Substitutions in a minibinder against a cyanobacterial Agenet-like domain

The target was an Agenet-like domain-containing protein from Cyanophyceae.

Target sequence: MKNKVLFGAIFMATWVGTLIPGALAASPCSVGQKAEVLWKEKWYPATVLKVNNNDNCYITYEGYDSSWNEWVGAERFRASFEVGDAVRILWKRKWYKGQVLEVSNDLYKITYDGYDSSWDEWVEPSRVSR

Starting binder: QNPNLMPGETEEDRKERQIQSDATYIYALMRTMAEARAAGEEPDPDVVRLFERNLGAFMKKNGIEDPEAAIALVIARQ

All structures and binding effects described here were computed, and none was measured.

1. Following p.Leu5Pro, p.Pro7Gln and p.Ser21Glu, the binder was predicted to bind far less tightly than the starting design, and it could not be placed reliably on the target. In the binder's N-terminal loop, Leu5 had rested on target Trp119, while Pro7 grazed target Tyr96 and Tyr115. Ser21, in the first helix, had sat against target Glu121 and hydrogen-bonded to the backbone of target Trp122. A glutamate there might be crowded and repelled, although the three effects could not be separated.

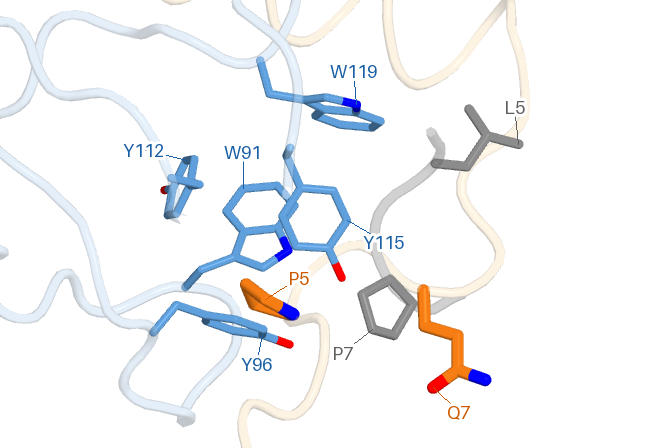
p.Leu5Pro and p.Pro7Gln overlaid on the earlier pose near target Tyr96, Tyr115 and Trp119, with old side chains gray, new ones orange and target residues blue. These views use one predicted model apiece and draw its polar contacts as dashes; the description keeps to bonds found in a majority of the models.

2. When it came to p.Leu5Val alone, predicted binding got worse. Valine still touched target Trp119, but its shorter side chain probably covered the indole ring less well. The starting design remained the current lead.

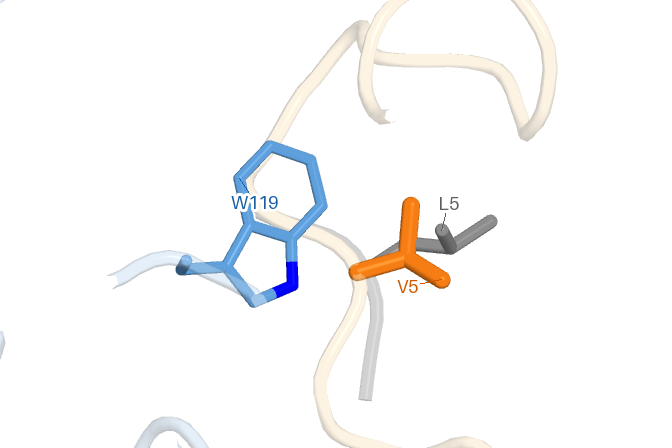
p.Leu5Val beside target Trp119.

3. The substitution p.Ser21His appeared, in the model, to impair binding severely, leaving no trustworthy placement. Serine's small hydroxyl had reached the target backbone at Trp122, right beside Glu121. An imidazole ring was probably too bulky for so close an approach.

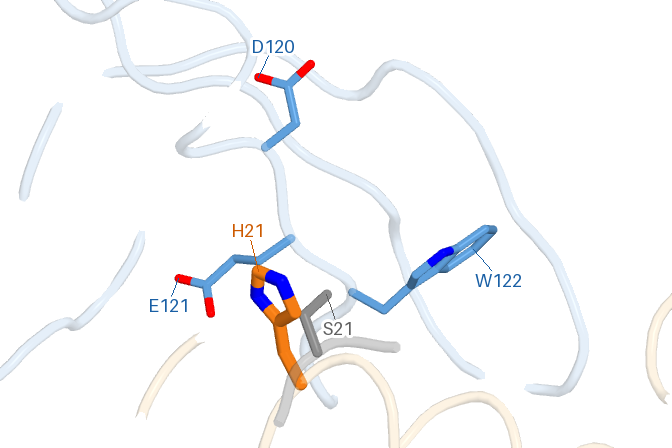
p.Ser21His near target Asp120, Glu121 and Trp122.

4. The prediction for p.Leu50His placed it below the current lead. Leu50, in the binder's second helix, had only brushed target Ser104, and histidine made no persistent target contact. Binder Pro7 settled against target Tyr115 as well. These small changes did not readily explain the decline.

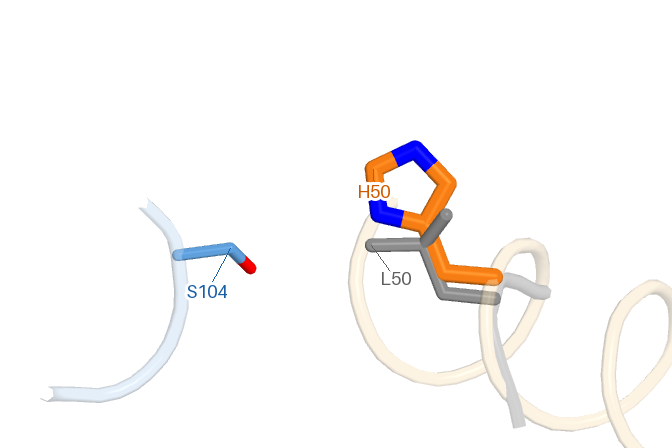
p.Leu50His near target Ser104.

5. With p.Arg17Asn, the binder was expected to bind more tightly, and this mutant became the current lead. Arg17, in the first helix, had lain against target Trp91 and Trp119 and formed a salt bridge with target Glu121, but it was also close to the positively charged target Arg127. Asparagine kept only the Trp91 contact, while binder Pro7 gained contact with target Tyr96 and Tyr115. Relief of charge repulsion and a better-seated loop may have outweighed the lost salt bridge.

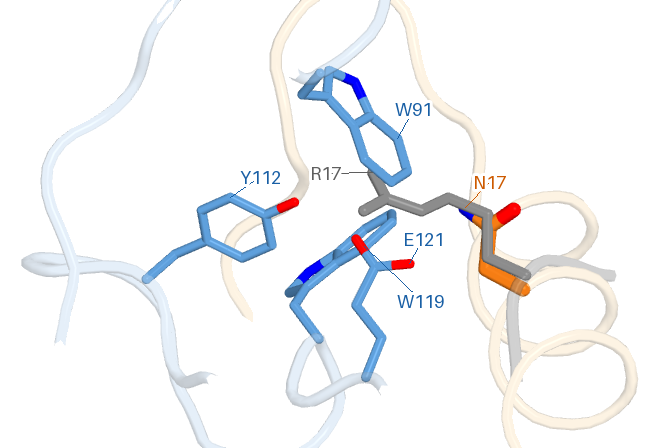
p.Arg17Asn among target Trp91, Tyr112, Trp119 and Glu121.

6. As for p.Met6Phe, p.Asn17Leu and p.Ser21Tyr together, computed binding got much worse, and the binding mode became uncertain. Binder Met6 had nestled among target Trp91, Tyr96, Tyr112, Tyr115 and Trp119, an aromatic pocket well suited to a flexible, sulfur-containing chain. A rigid ring might have fitted poorly, but the mutant also replaced the amide beside target Trp91 and put bulk at binder position 21, so no single cause stood out.

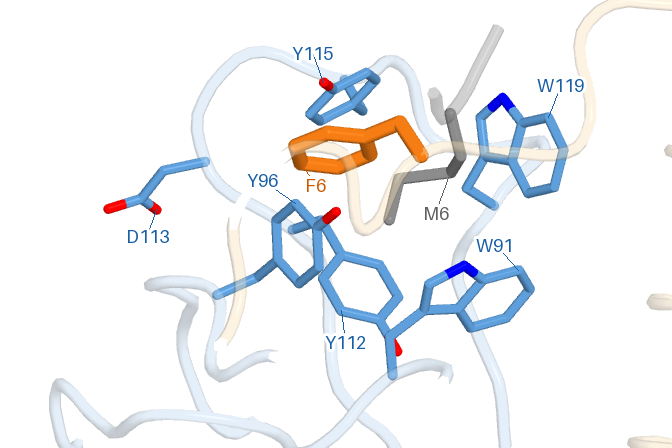
p.Met6Phe overlaid on the earlier pose among target Trp91, Tyr96, Tyr112, Tyr115 and Trp119.

7. The combination of p.Glu9Lys, p.Asn17Gln and p.Ala28Gln appeared to weaken predicted binding greatly, with no dependable docked structure. Binder Glu9 had touched target Trp91 and Trp119 and paired with target Lys92, which a lysine could repel. The glutamines lengthened the side chains facing target Trp91 and Leu107, respectively, so crowding was also possible.

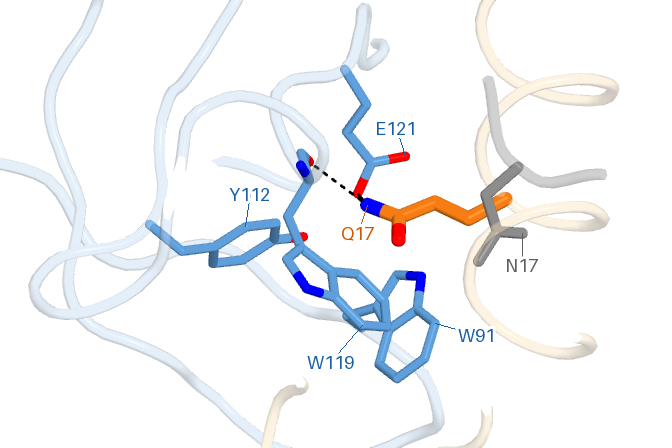
p.Asn17Gln near target Trp91, Trp119 and Glu121.

8. Modelling put p.Leu5Val with p.Glu9Gly and p.Arg14His far below the current lead. Val5 only skimmed target Tyr115 and Trp119, and Gly9 gave up the salt bridge to target Lys92 and most of the tryptophan contact. His14, in the first helix, retained arginine's contacts with target Ser118 and Trp119 and hydrogen-bonded to the Ser118 backbone. Binder Asn17 gained hydrogen bonds to target Trp91 and Glu121, but these apparently could not offset the loop's thinner packing.

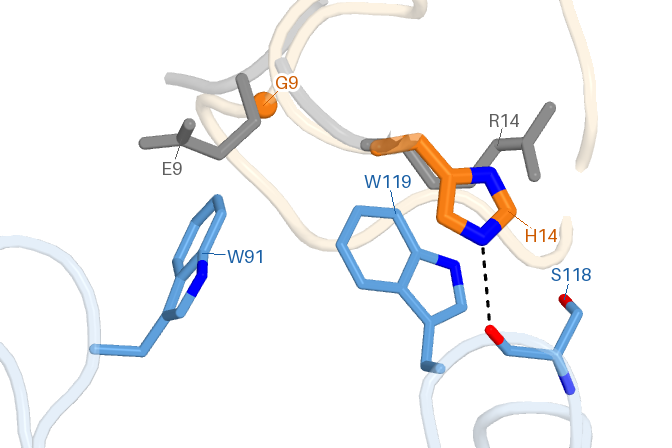
p.Arg14His and p.Glu9Gly near target Trp91, Ser118 and Trp119, with the old binder overlaid on the new pose.

9. After p.Ser21Val, the binder was predicted to bind far more weakly and had no well-defined position on the target. Valine is only modestly larger than serine, but it is branched and cannot supply a side-chain hydrogen bond to the target's Trp122 backbone. Together with the histidine result, this suggested a need for a very small polar residue.

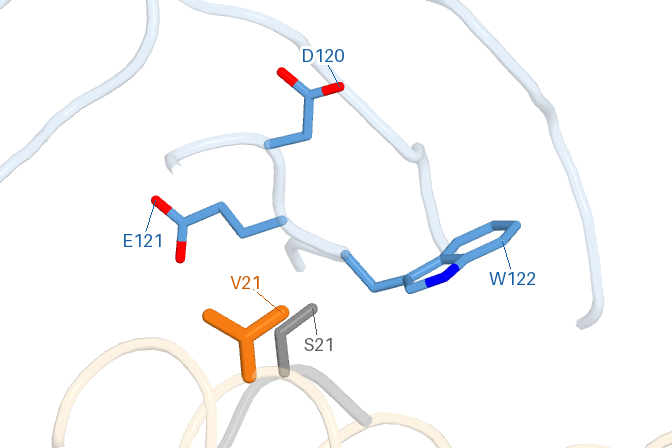
p.Ser21Val near target Asp120, Glu121 and Trp122.

10. When it came to p.Glu9Ser, p.Asp13Thr and p.Ala28Ser, predicted binding got better, and all three were carried forward as the current lead. Ser9 kept contact with target Trp119 but lost Trp91 and the Lys92 salt bridge. Thr13, in the first helix, reached target Trp91, whereas aspartate had made no lasting contact. Ser28 preserved alanine's contact with target Leu107 and added side-chain and backbone hydrogen bonds to target Asn105. Binder Asn17 now hydrogen-bonded to target Trp91 and Glu121 and lay against Trp119. Any of these changes could have contributed.

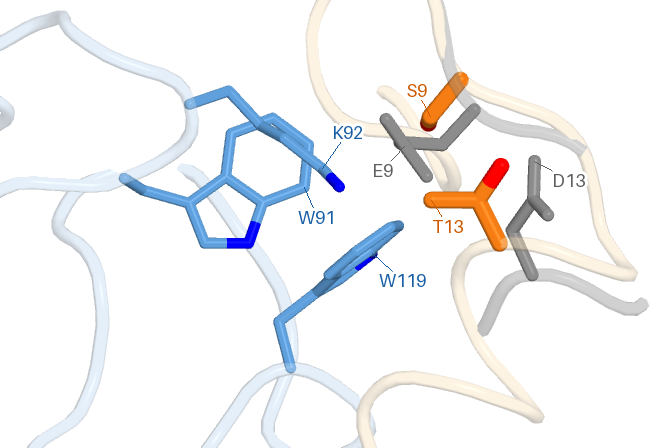
p.Glu9Ser and p.Asp13Thr near target Trp91, Lys92 and Trp119.

11. Together, p.Thr13Gln, p.Arg14Val and p.Asn17Phe appeared to have little effect on computed binding, so the lead was unchanged. Gln13 lost target Trp91, and Val14 kept target Trp119 but lost the hydrogen bond to target Ser118. Phe17 exchanged asparagine's hydrogen bonds for packing against target Trp91, Trp119 and Glu121. The binder shifted, and its loop lost contact with target Tyr96 and a hydrogen bond to Trp119. Aromatic packing may have balanced these losses.

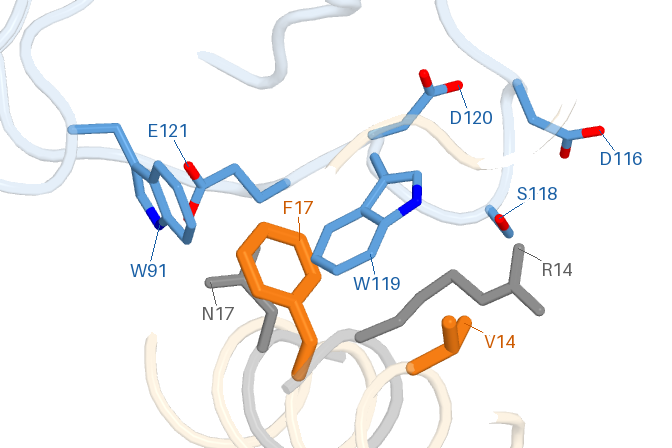
p.Asn17Phe and p.Arg14Val near target Trp91, Ser118, Trp119 and Glu121.

12. The prediction for p.Leu5Tyr placed it about level with the current lead, which was retained. Tyrosine lay against target Trp119 as leucine had. Binder Thr13 also reached Trp119, while binder Asn17 lost its hydrogen bond to target Glu121. Position 5 seemed to tolerate a larger side chain better than a shorter one.

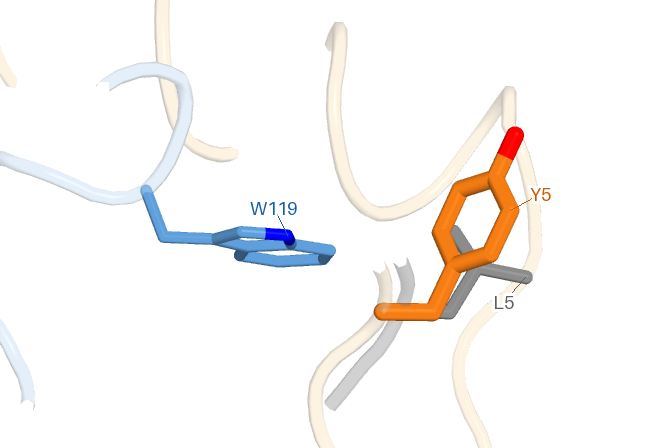
p.Leu5Tyr beside target Trp119.

13. Following p.Met6Glu, the binder was expected to bind less tightly. Glutamate kept none of methionine's contacts in the aromatic pocket, probably because burying a carboxylate there was costly. The binder moved, and its Leu5 picked up target Trp91 and Tyr115. However, binder Asn4 lost its backbone hydrogen bond to target Trp119, and binder Pro7 left target Tyr96.

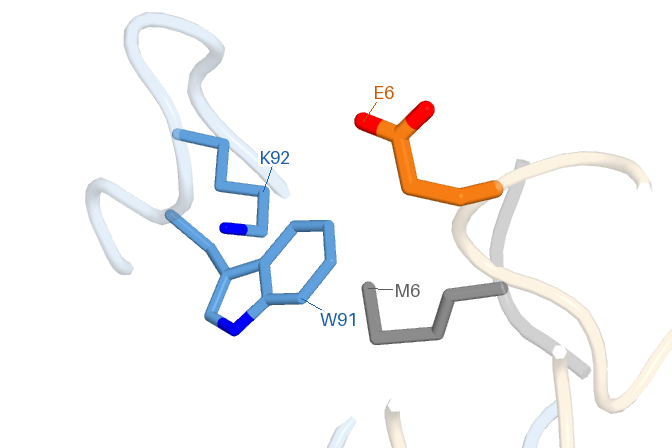
p.Met6Glu near target Trp91 and Lys92, with the old binder overlaid on the new pose.

14. As for p.Leu5Phe, p.Tyr25Phe and p.Leu29Tyr, modelled binding got much worse. Phe5 still met target Trp119. In the first helix, Phe25 kept target Trp122 but lost tyrosine's hydrogen bond to target Ser104 and its packing against Ser104 and Leu107. Tyr29 only grazed target Ser104 and Asn105, whereas leucine had sat against Asn105. Since position 5 had tolerated a ring, the helix substitutions were the likelier causes, though neither was tested alone.

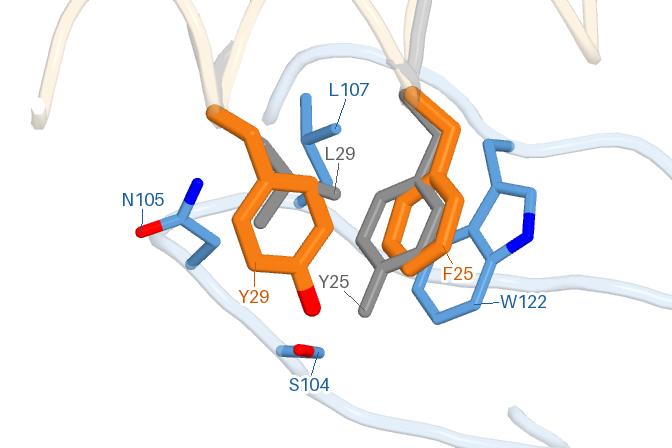
p.Tyr25Phe and p.Leu29Tyr near target Ser104, Asn105, Leu107 and Trp122.

15. The set p.Asn17Ser, p.Ser21Pro and p.Tyr25Trp appeared to impair predicted binding severely, and no credible complex emerged. It replaced the side chains that had hydrogen-bonded to target Trp91 and Glu121, the Trp122 backbone, and Ser104, respectively. Proline could also have distorted the first helix, but the individual effects were unresolved.

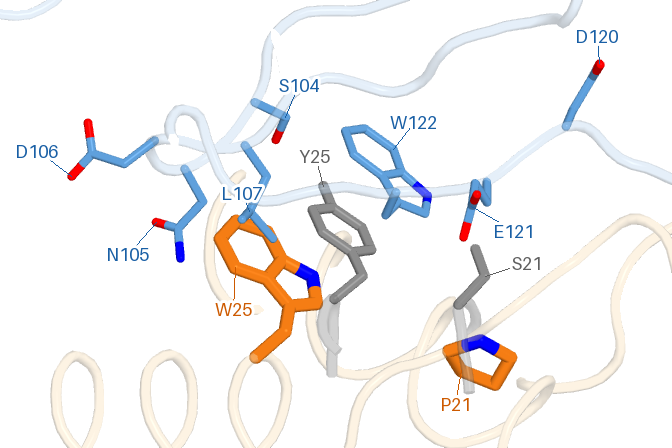
p.Tyr25Trp and p.Ser21Pro overlaid on the earlier pose near target Ser104, Leu107, Glu121 and Trp122.

16. Computation placed p.Leu29Gly far below the current lead. Glycine made only marginal contact with target Asn105, and neighboring binder Ser28 lost its backbone hydrogen bond to that residue. Leucine probably provided both packing and helix stability, neither of which glycine supplies well.

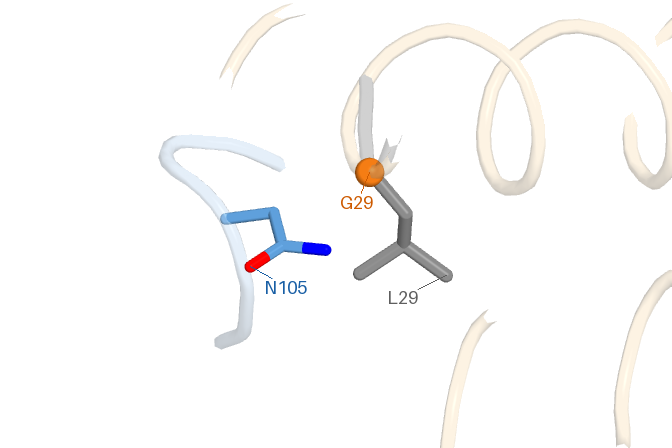
p.Leu29Gly near target Asn105, with the old binder overlaid on the new pose.

The best design overall was mutant 10, carrying p.Glu9Ser, p.Asp13Thr, p.Arg17Asn and p.Ala28Ser. It was predicted to bind far better than the starting design, with a confidently modelled interface.

Final binder: QNPNLMPGSTEETRKENQIQSDATYIYSLMRTMAEARAAGEEPDPDVVRLFERNLGAFMKKNGIEDPEAAIALVIARQ

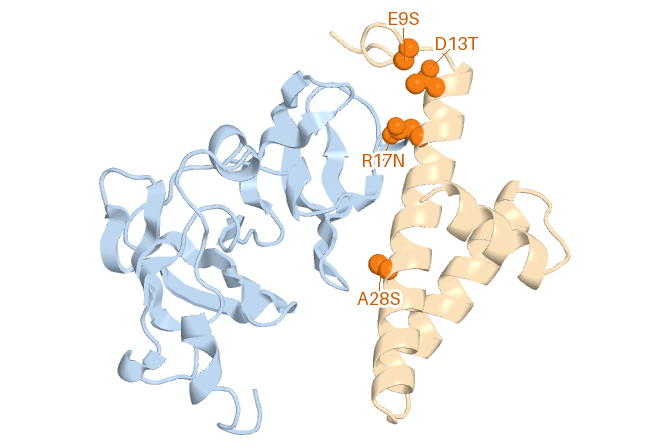
The final complex, with the target pale blue, the binder pale orange and side chains differing from the start as orange spheres.

The predictions favored a binder whose loop filled the target's aromatic pocket with Met6, supported by Pro7 against target Tyr96 and Tyr115 and by leucine or tyrosine at position 5 against target Trp119. Near target Trp91 and Glu121, they preferred neutral Asn17 to arginine, and the small polar residues Ser9, Thr13 and Ser28 were favored as a group.

Along the first helix, the favored arrangement kept Ser21 at the target's Trp122 backbone, Tyr25 bonded to target Ser104, and Ser28, Leu29 and Thr32 around target Asn105. The predictions argued against a negative charge at binder position 6, valine at 5, glycine at 29, histidine at 50 and, most consistently, replacing the small hydroxyl side chain of Ser21.